# Side-chain swaps in a minibinder against a chlamydial HPr protein

The binder covers a mostly helical surface of an HPr family phosphocarrier protein from Chlamydiia. One stretch of the target presents a loop histidine followed by a helix bearing valine, threonine, arginine and glutamine. A second presents a loop serine followed by a helix rich in isoleucine and methionine.

Target sequence: MEEKVEANVKVKNKLGLHVRPATQIARILQKRKAKVTLTYKGQSVNARSIMSIMILAAPKNAQLKIEVEGRDASATLKDILSAFHQKFGEDG

The binder has 89 residues and meets this surface with its first and second helices.

Starting design: DKKLMKKLVKEMKKADKVILEAEPDDPEAEKVLDVLGEIQVIFRDAKENNGGKYSPKDLKKLRKLLKKLKKHVDKLEKILAIKKKLNNQ

The predicted pose of the binder on its target:
């Protein structure tokens, strides 16, 4: 059965959603089938594209909405939230 | 200006594809990511502080970064092609 889940998340790493965090998100999604949309200040992008995430350029403390739709939506959301909570392995 | 940006976007799309095909932590993929990051800084600054326009200094730097990006993308593509050949044996 298809799932649709969403969450709000805060960017905790010092440099924000630059190319390295964008790549980690896209690589997480390579293992998943769900559709993932990131929204920041009204701009929505496909999270599977590194360039699309880079365009958001969300800084530290930015609040984003994550929308996930698919059979593995809950598991996919959990993976993405974990990456944000771990600051993408970067300094806060 | 338009011609440079079109070439840059095209190369960045190639970079996106090869980075996602590469192994995590591939040293050559890291070099591609570094160049993309420098490009992003220039894009963001122009958008936020210059009405989406690029100064001659920014354009000169973007030309250098495009050349550097092509170099690292080409090298990564060759590495990936070799790995594909070996997996087919």
């Amino acid at each position: 059965m298809e799932e649709k889940v969403e969450a709000n998340v805060k960017v905790k790493n010092k440099l924000g959603l630059h190319v390295r965090p964008a790549t980690q998100i896209a690589r997480i999604l390579q293992k998943r089938k769900a559709k993932v949309t990131l929204t920041y200040k009204g701009q929505s992008v496909n999270a599977r594209s590194i360039m699309s995430i880079m365009i958001l350029a969300a800084p530290k403390n930015a609040q984003l909405k994550i929308e996930v739709e698919g059979r593995d939506a809950s598991a996919t959301l959990k993976d993405i939230l974990s990456a944000f909570h771990q600051k993408f392995g970067e300094d806060g | 200006d338009k011609k440079l940006m079109k070439k840059l976007v095209k190369e960045m799309k190639k970079a996106d594809k090869v980075i996602l095909e590469a192994e995590p932590d591939d040293p050559e993929a890291e070099k591609v990511l570094d160049v993309l990051g420098e490009i992003q800084v220039i894009f963001r600054d122009a958008k936020e502080n210059n009405g989406g326009k690029y100064s001659p200094k920014d354009l000169k730097k973007l030309r250098k970064l495009l050349k550097k990006l092509k170099k690292h993308v080409d090298k990564l593509e060759k590495i990936l092609a070799i790995k594909k050949k070996l997996n087919n044996q």

All structures and outcomes here are computational predictions, not experimental measurements. Each mutant carries one swap in the binder and is compared with the current lead, the best design so far, which at first is the starting design.

## Leucine 36 to alanine

Swapping leucine 36 to alanine is disfavored by the calculation. In the binder's second helix, Leu36 rests against the target's Val19, whereas alanine only grazes that valine and nearby Met54. The shorter side chain probably leaves this hydrophobic spot poorly covered, and leucine stays.

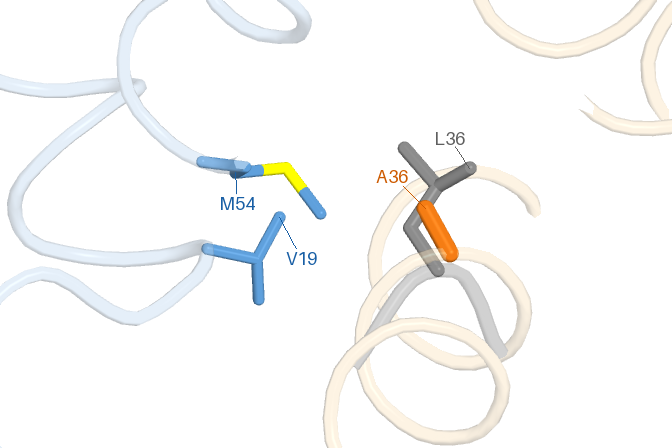
Leucine 36 to alanine, with the old side chain in gray, the new one in orange and the target's Val19 and Met54 in blue. These views use one predicted model apiece and draw its polar contacts as dashes; the text goes by what most predictions agree on, which may be fewer bonds.

## Leucine 20 to alanine

With leucine 20 changed to alanine, predicted binding is sharply reduced. Leu20, in the binder's first helix, lies against the target's Ala26, Gln30 and Ile50, and its backbone hydrogen-bonds to that glutamine. The mutant cannot be placed reliably on the target, which suggests that the lost bulk helps to anchor the binder. The swap is dropped.

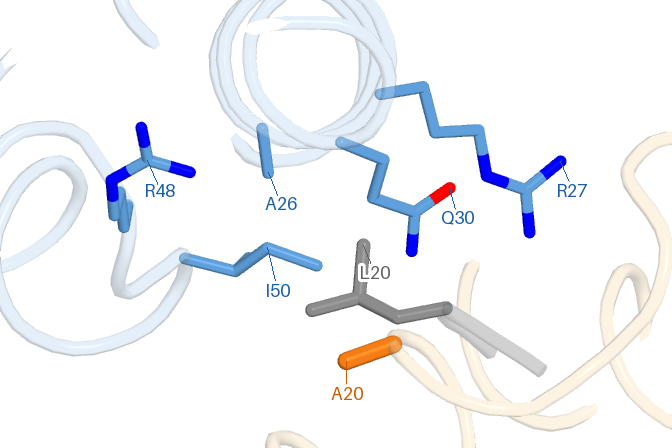
Leucine 20 to alanine, with the target's Ala26, Arg27, Gln30, Arg48 and Ile50.

## Methionine 12 to isoleucine

Changing methionine 12 to isoleucine leaves predicted binding essentially unchanged. Either side chain reaches from the first helix to the target's Met51, which the binder's Lys13 also touches in the mutant. One hydrophobic residue seems to stand in for the other, and the current lead keeps methionine.

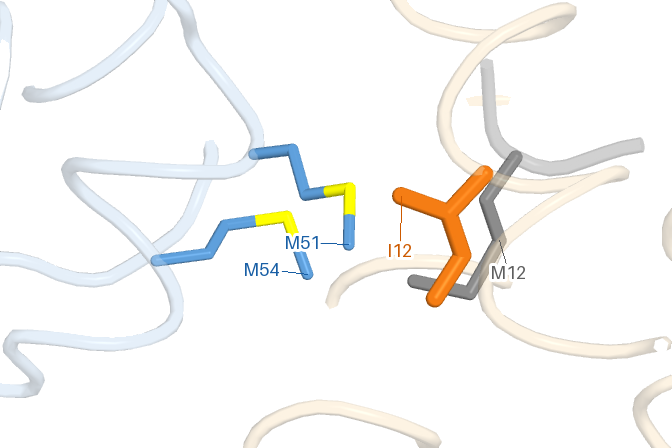
Methionine 12 to isoleucine, beside the target's Met51 and Met54.

## Glycine 37 to glutamate

The modelled interface improves when glycine 37 is swapped to glutamate. Glycine, in the second helix, has no side chain and scarcely meets the target's Val19. Glutamate lies against the target's His18 and Val19 and hydrogen-bonds to the histidine, so it probably helps both by filling space and by supplying a polar partner. This mutant becomes the current lead.

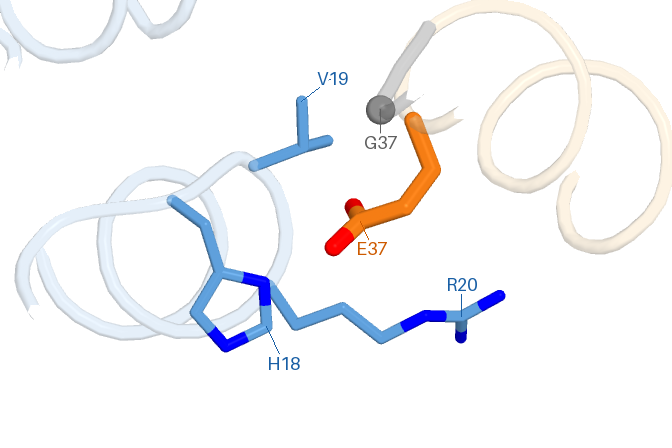
Glycine 37 to glutamate, with the target's His18, Val19 and Arg20.

## Glutamate 48 to asparagine

The calculation is indifferent to swapping glutamate 48 to asparagine. Neither residue makes a lasting contact with the target from this second-helix position, which may explain why the charge matters so little. Glutamate is retained.

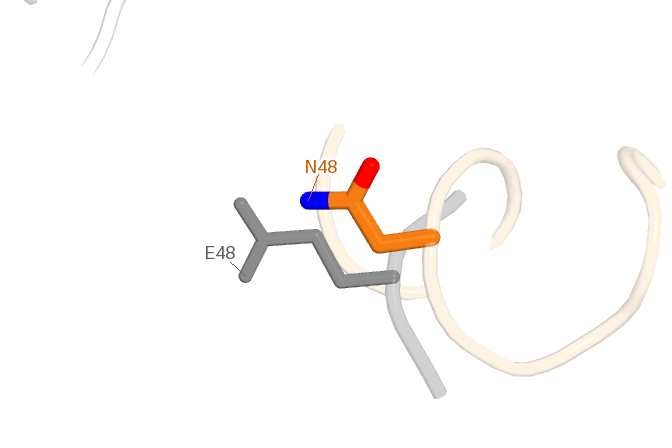
Glutamate 48 to asparagine, with no target residue near enough to draw.

## Aspartate 16 to asparagine

Predicted binding holds steady when aspartate 16 is changed to asparagine. In the binder's first helix, Asp16 sits against the target's Ser49 and Ile50, hydrogen-bonding to the serine and to the target backbone at Ile50 and Met51. Asparagine keeps only the packing and backbone bond at the target's Ile50. A neutral group of similar shape apparently suffices, but the current lead keeps aspartate.

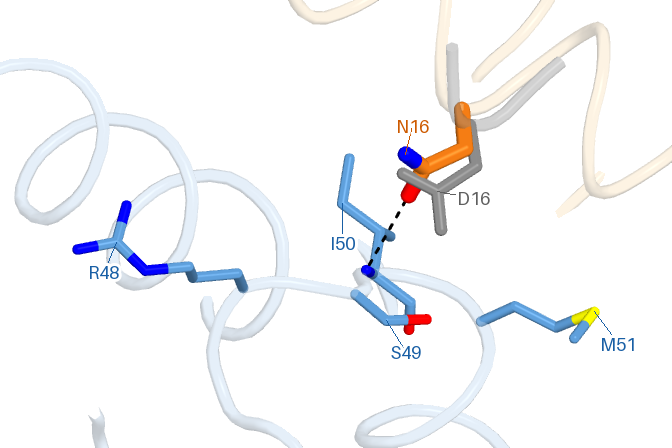
Aspartate 16 to asparagine, with the target's Arg48, Ser49, Ile50 and Met51.

## Glutamate 37 to asparagine

Swapping glutamate 37 to asparagine is predicted to destabilize the complex. Asparagine still touches the target's Val19 but gives up the hydrogen bond and packing with neighboring His18. It is both shorter than glutamate and uncharged, so this mutant alone cannot tell reach from charge. Glutamate stays.

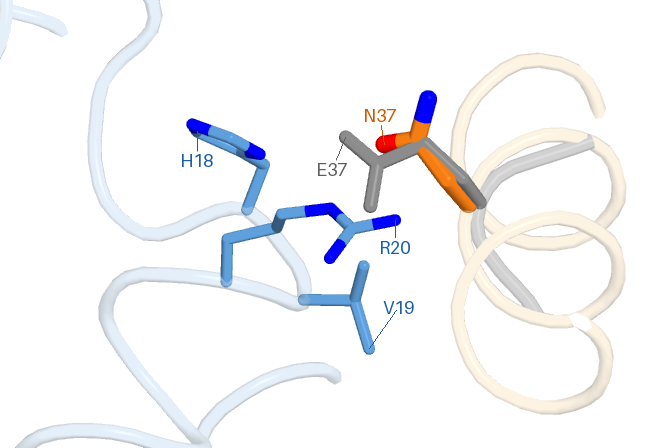
Glutamate 37 to asparagine, beside the target's His18, Val19 and Arg20.

## Lysine 13 to arginine

Changing lysine 13 to arginine makes no appreciable difference to the modelled interface. Both long, basic side chains lean from the first helix onto the target's Met51, and arginine finds no new partner for its guanidinium group. The swap is not carried forward.

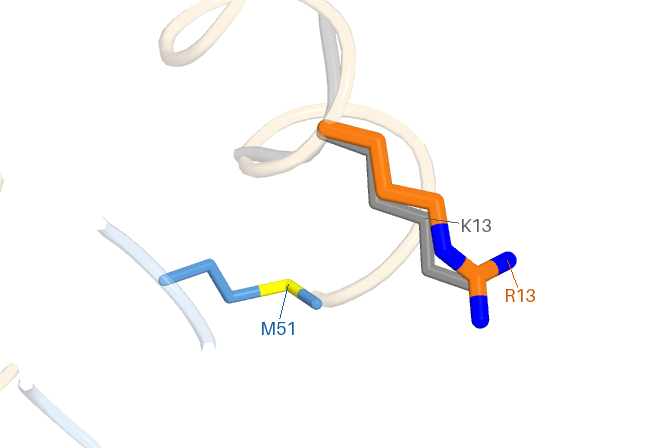
Lysine 13 to arginine, next to the target's Met51.

## Glutamate 37 to aspartate

With glutamate 37 swapped to aspartate, predicted binding is about the same. Aspartate preserves the hydrogen bond to the target's His18 and the contact with its Val19. It also bonds to that valine's backbone and forms a salt bridge with the target's Arg20. Since similarly sized asparagine falls short, the carboxylate seems to matter more than length. The current lead retains glutamate.

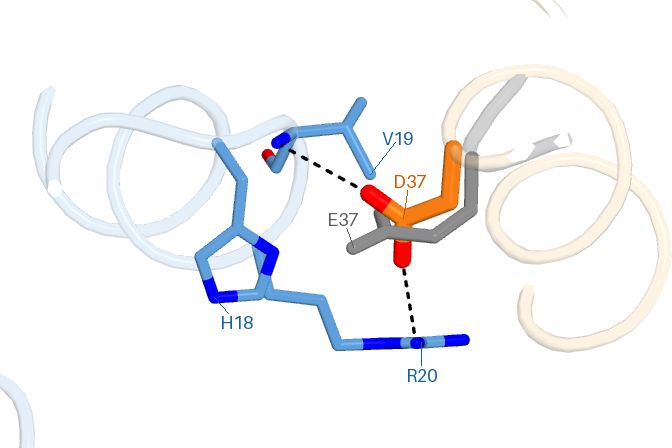
Glutamate 37 to aspartate, with the target's His18, Val19 and Arg20.

## Glutamate 21 to asparagine

Swapping glutamate 21 to asparagine is neither favored nor disfavored by the calculation. Although the position directly follows Leu20 in the binder's first helix, neither glutamate nor asparagine engages the target persistently. Consecutive side chains in a helix point in different directions, so neighbors can have very different roles. Glutamate remains.

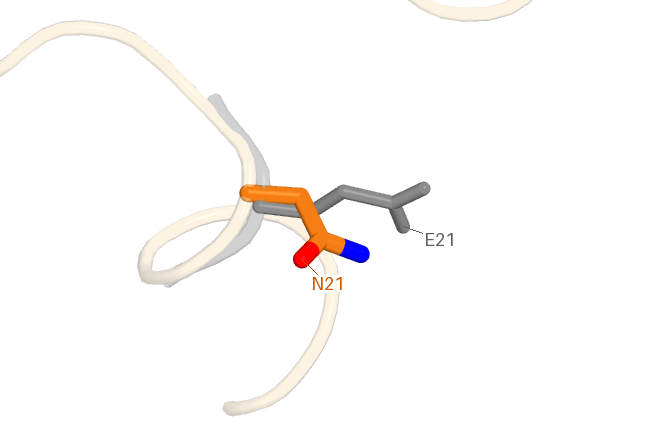
Glutamate 21 to asparagine, with no target residue close enough to appear.

## Glutamine 40 to tyrosine

Changing glutamine 40 to tyrosine is predicted to stabilize the complex. From the second helix, glutamine contacts the target's His18, Val19 and Met54 and hydrogen-bonds to the backbone of the valine and methionine. Tyrosine loses those bonds but keeps the packing and extends it to the target's Ala57.

New hydrogen bonds to the target backbone appear elsewhere, from the binder's Glu37 to the target's Val19 and Arg20, and from the binder's Lys47 to the target's Ile55. The broad ring may both cover the patch more fully and seat the helix better. This mutant, carrying Glu37 and Tyr40, becomes the current lead.

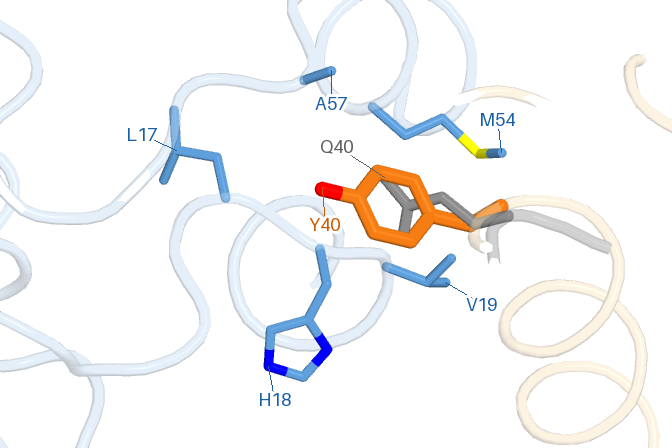
Glutamine 40 to tyrosine, among the target's Leu17, His18, Val19, Met54 and Ala57.

## Leucine 36 to methionine

Predicted binding is unchanged on swapping leucine 36 to methionine. The contact with the target's Val19 survives, although the binder's Leu33 no longer rests on the target's Arg20. Taken with the alanine mutant, this suggests that the position needs hydrophobic bulk but tolerates different shapes. Leucine is kept.

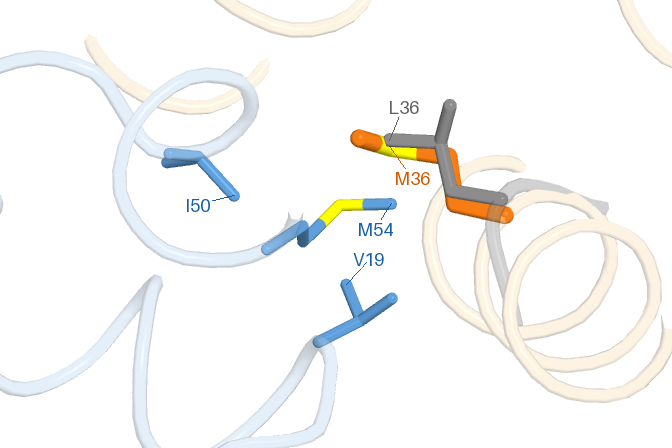
Leucine 36 to methionine, with the target's Val19, Ile50 and Met54.

## Aspartate 16 to serine

The modelled interface deteriorates when aspartate 16 is swapped to serine. Serine makes none of aspartate's hydrogen bonds and only brushes the target's Ile50 and Met51. The binder's Met12, Ile19 and Tyr40 also lose contact with the target's Met54, Ile50 and Ala57, respectively. Serine is probably too short to reach the backbone that aspartate and asparagine both engage, and the swap is set aside.

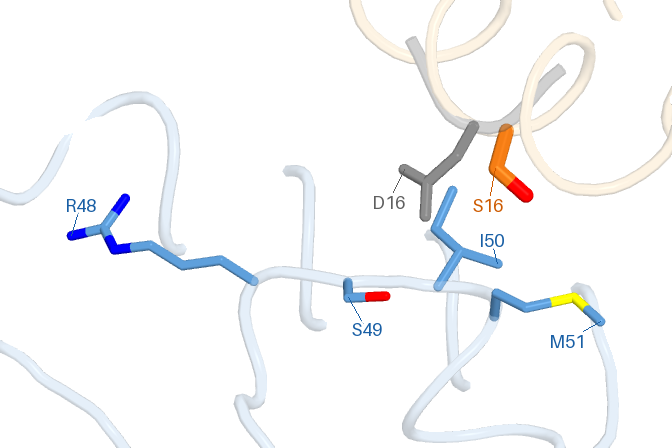
Aspartate 16 to serine, beside the target's Arg48, Ser49, Ile50 and Met51.

## Leucine 33 to methionine

Changing leucine 33 to methionine has little effect on predicted binding. Leucine, in the second helix, lies against the target's Arg20 and Thr23. Methionine also reaches the target's Val19, but the binder's Tyr40 loses touch with that same valine, so gain and loss may cancel. The current lead stands.

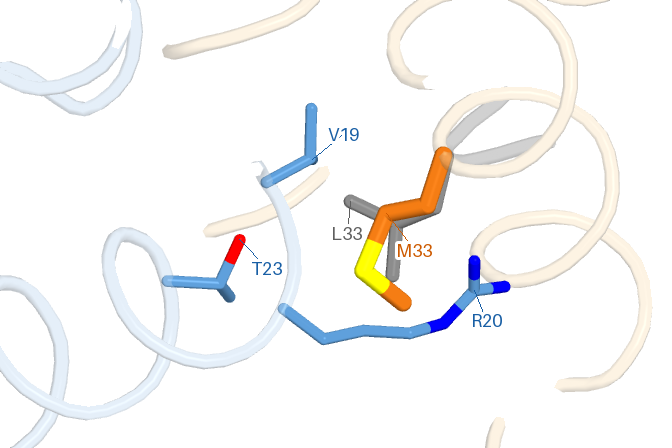
Leucine 33 to methionine, with the target's Val19, Arg20 and Thr23.

## Methionine 12 to leucine

Swapping methionine 12 to leucine is neutral in the calculation. In the current lead, methionine touches the target's Met51 and Met54. Leucine meets only the former, with which the binder's Val9 now loses contact. As with isoleucine, a hydrophobic side chain against the target's Met51 appears to be enough. Methionine stays.

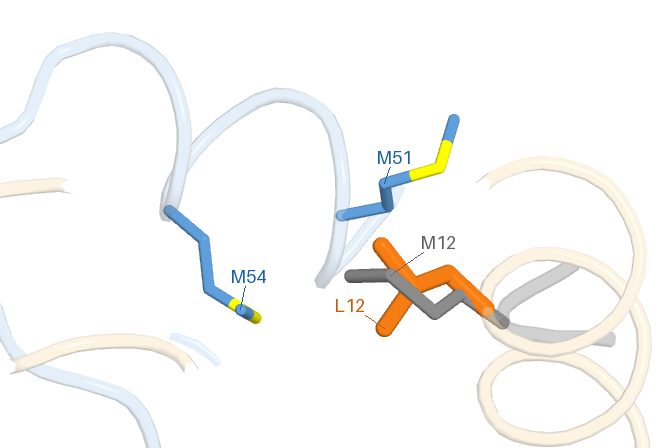
Methionine 12 to leucine, next to the target's Met51 and Met54.

## Aspartate 16 to isoleucine

With aspartate 16 changed to isoleucine, predicted binding is reduced. Isoleucine fits against the target's Ile50 and Met51, but its side chain cannot hydrogen-bond. The binder's Met12, Ile19 and Leu20 lose their packing against the target's Met54, Ile50 and Ala26, respectively, while the binder's Glu37 gains some against the target's Arg20. Hydrophobic contact seems a poor substitute for a polar partner to the target backbone, and aspartate is retained.

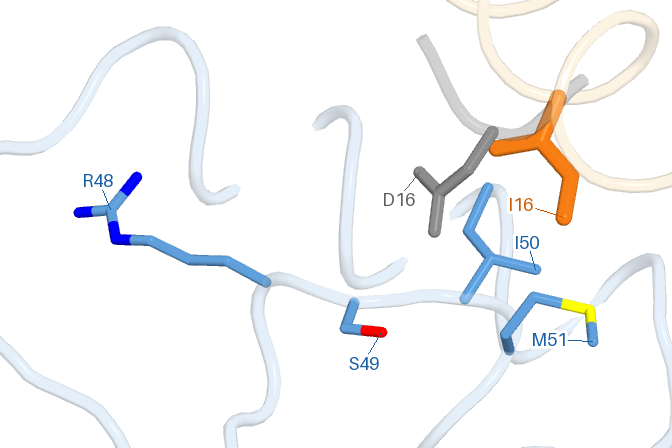
Aspartate 16 to isoleucine, with the target's Arg48, Ser49, Ile50 and Met51.

## Leucine 20 to valine

The calculation disfavors swapping leucine 20 to valine. Leucine spans the target's Ala26, Arg27, Gln30 and Ile50 in the current lead, whereas valine touches only the glutamine and loses the backbone hydrogen bond to it. Together with the alanine mutant, this implies that a hydrophobic side chain here also needs sufficient reach. Leucine stays.

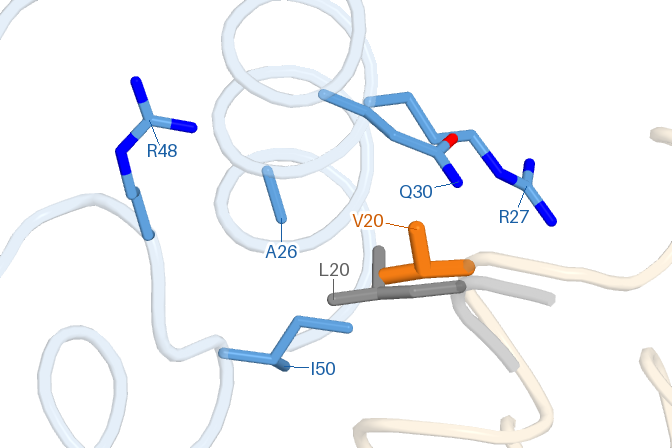
Leucine 20 to valine, among the target's Ala26, Arg27, Gln30, Arg48 and Ile50.

## Tyrosine 40 to leucine

Changing tyrosine 40 to leucine is predicted to destabilize the complex severely. Of the target's His18, Val19, Met54 and Ala57, leucine retains only the methionine. The binder's Val9 and Met12 lose contact with the target's Met51 and Met54, respectively, and the binder's Glu37 loses its bond to the target backbone at Arg20. A new contact between the binder's Leu33 and the target's Val19 does not compensate. Leucine seems unable to bridge a patch that both glutamine and tyrosine span, and tyrosine is kept.

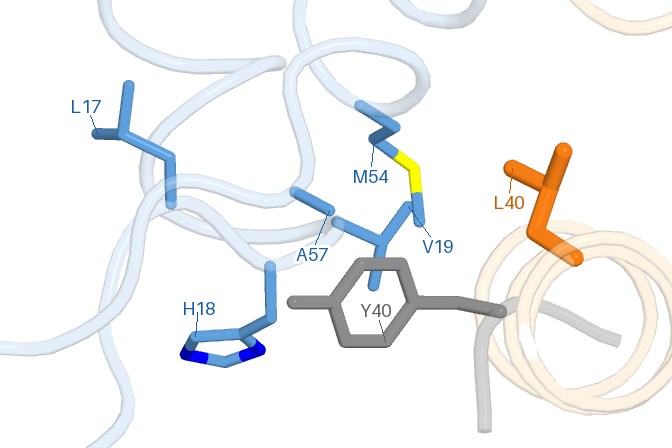
Tyrosine 40 to leucine, with the target's Leu17, His18, Val19, Met54 and Ala57.

## The final design

The best design overall combines glycine 37 to glutamate with glutamine 40 to tyrosine. Its predicted binding is greatly improved over the starting design, and its interface is modelled with confidence.

Final sequence: DKKLMKKLVKEMKKADKVILEAEPDDPEAEKVLDVLEEIYVIFRDAKENNGGKYSPKDLKKLRKLLKKLKKHVDKLEKILAIKKKLNNQ

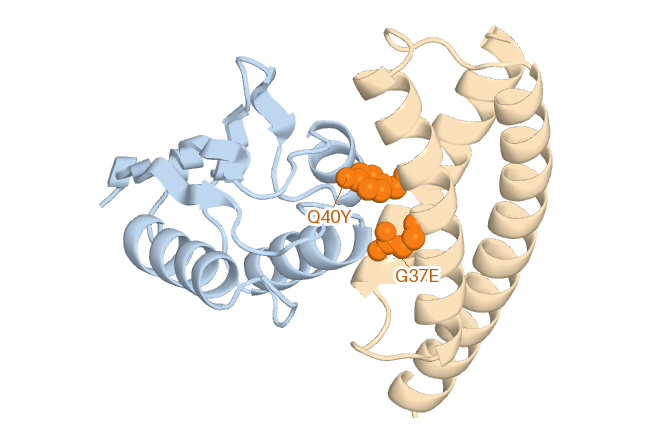
The final complex, with the target in pale blue, the binder in pale orange and the binder's swapped Glu37 and Tyr40 side chains as orange spheres.

## What this target wants from a binder

On the binder's first helix, the predictions favor leucine at position 20, long enough to reach from the target's Ala26 and Gln30 across to its Ile50. At position 16 they favor aspartate or asparagine, able to hydrogen-bond to the target backbone at Ile50. That residue begins a helix, where backbone NH groups commonly lack partners. Binder position 12 accepts methionine, isoleucine or leucine against the target's Met51.

On the second helix, the predictions favor a carboxylate at position 37, either glutamate or aspartate, facing the target's His18 and Arg20. In the final model the binder's Glu30, Asp34 and Glu37 all form salt bridges with that arginine. Tyrosine is the best residue tried at position 40, where it links the target's His18 and Val19 to its Met54 and Ala57. Leucine and methionine serve about equally at binder positions 33 and 36.

The calculations argue against shortening Leu20 or Leu36 in the binder, and against serine or isoleucine at 16, glycine or asparagine at 37, and leucine at 40. Alanine at 20 and leucine at 40 carry the largest predicted penalties. Little is expected from exchanging similar residues at binder position 13, or from removing charge at 21 or 48, which lie outside the modelled interface.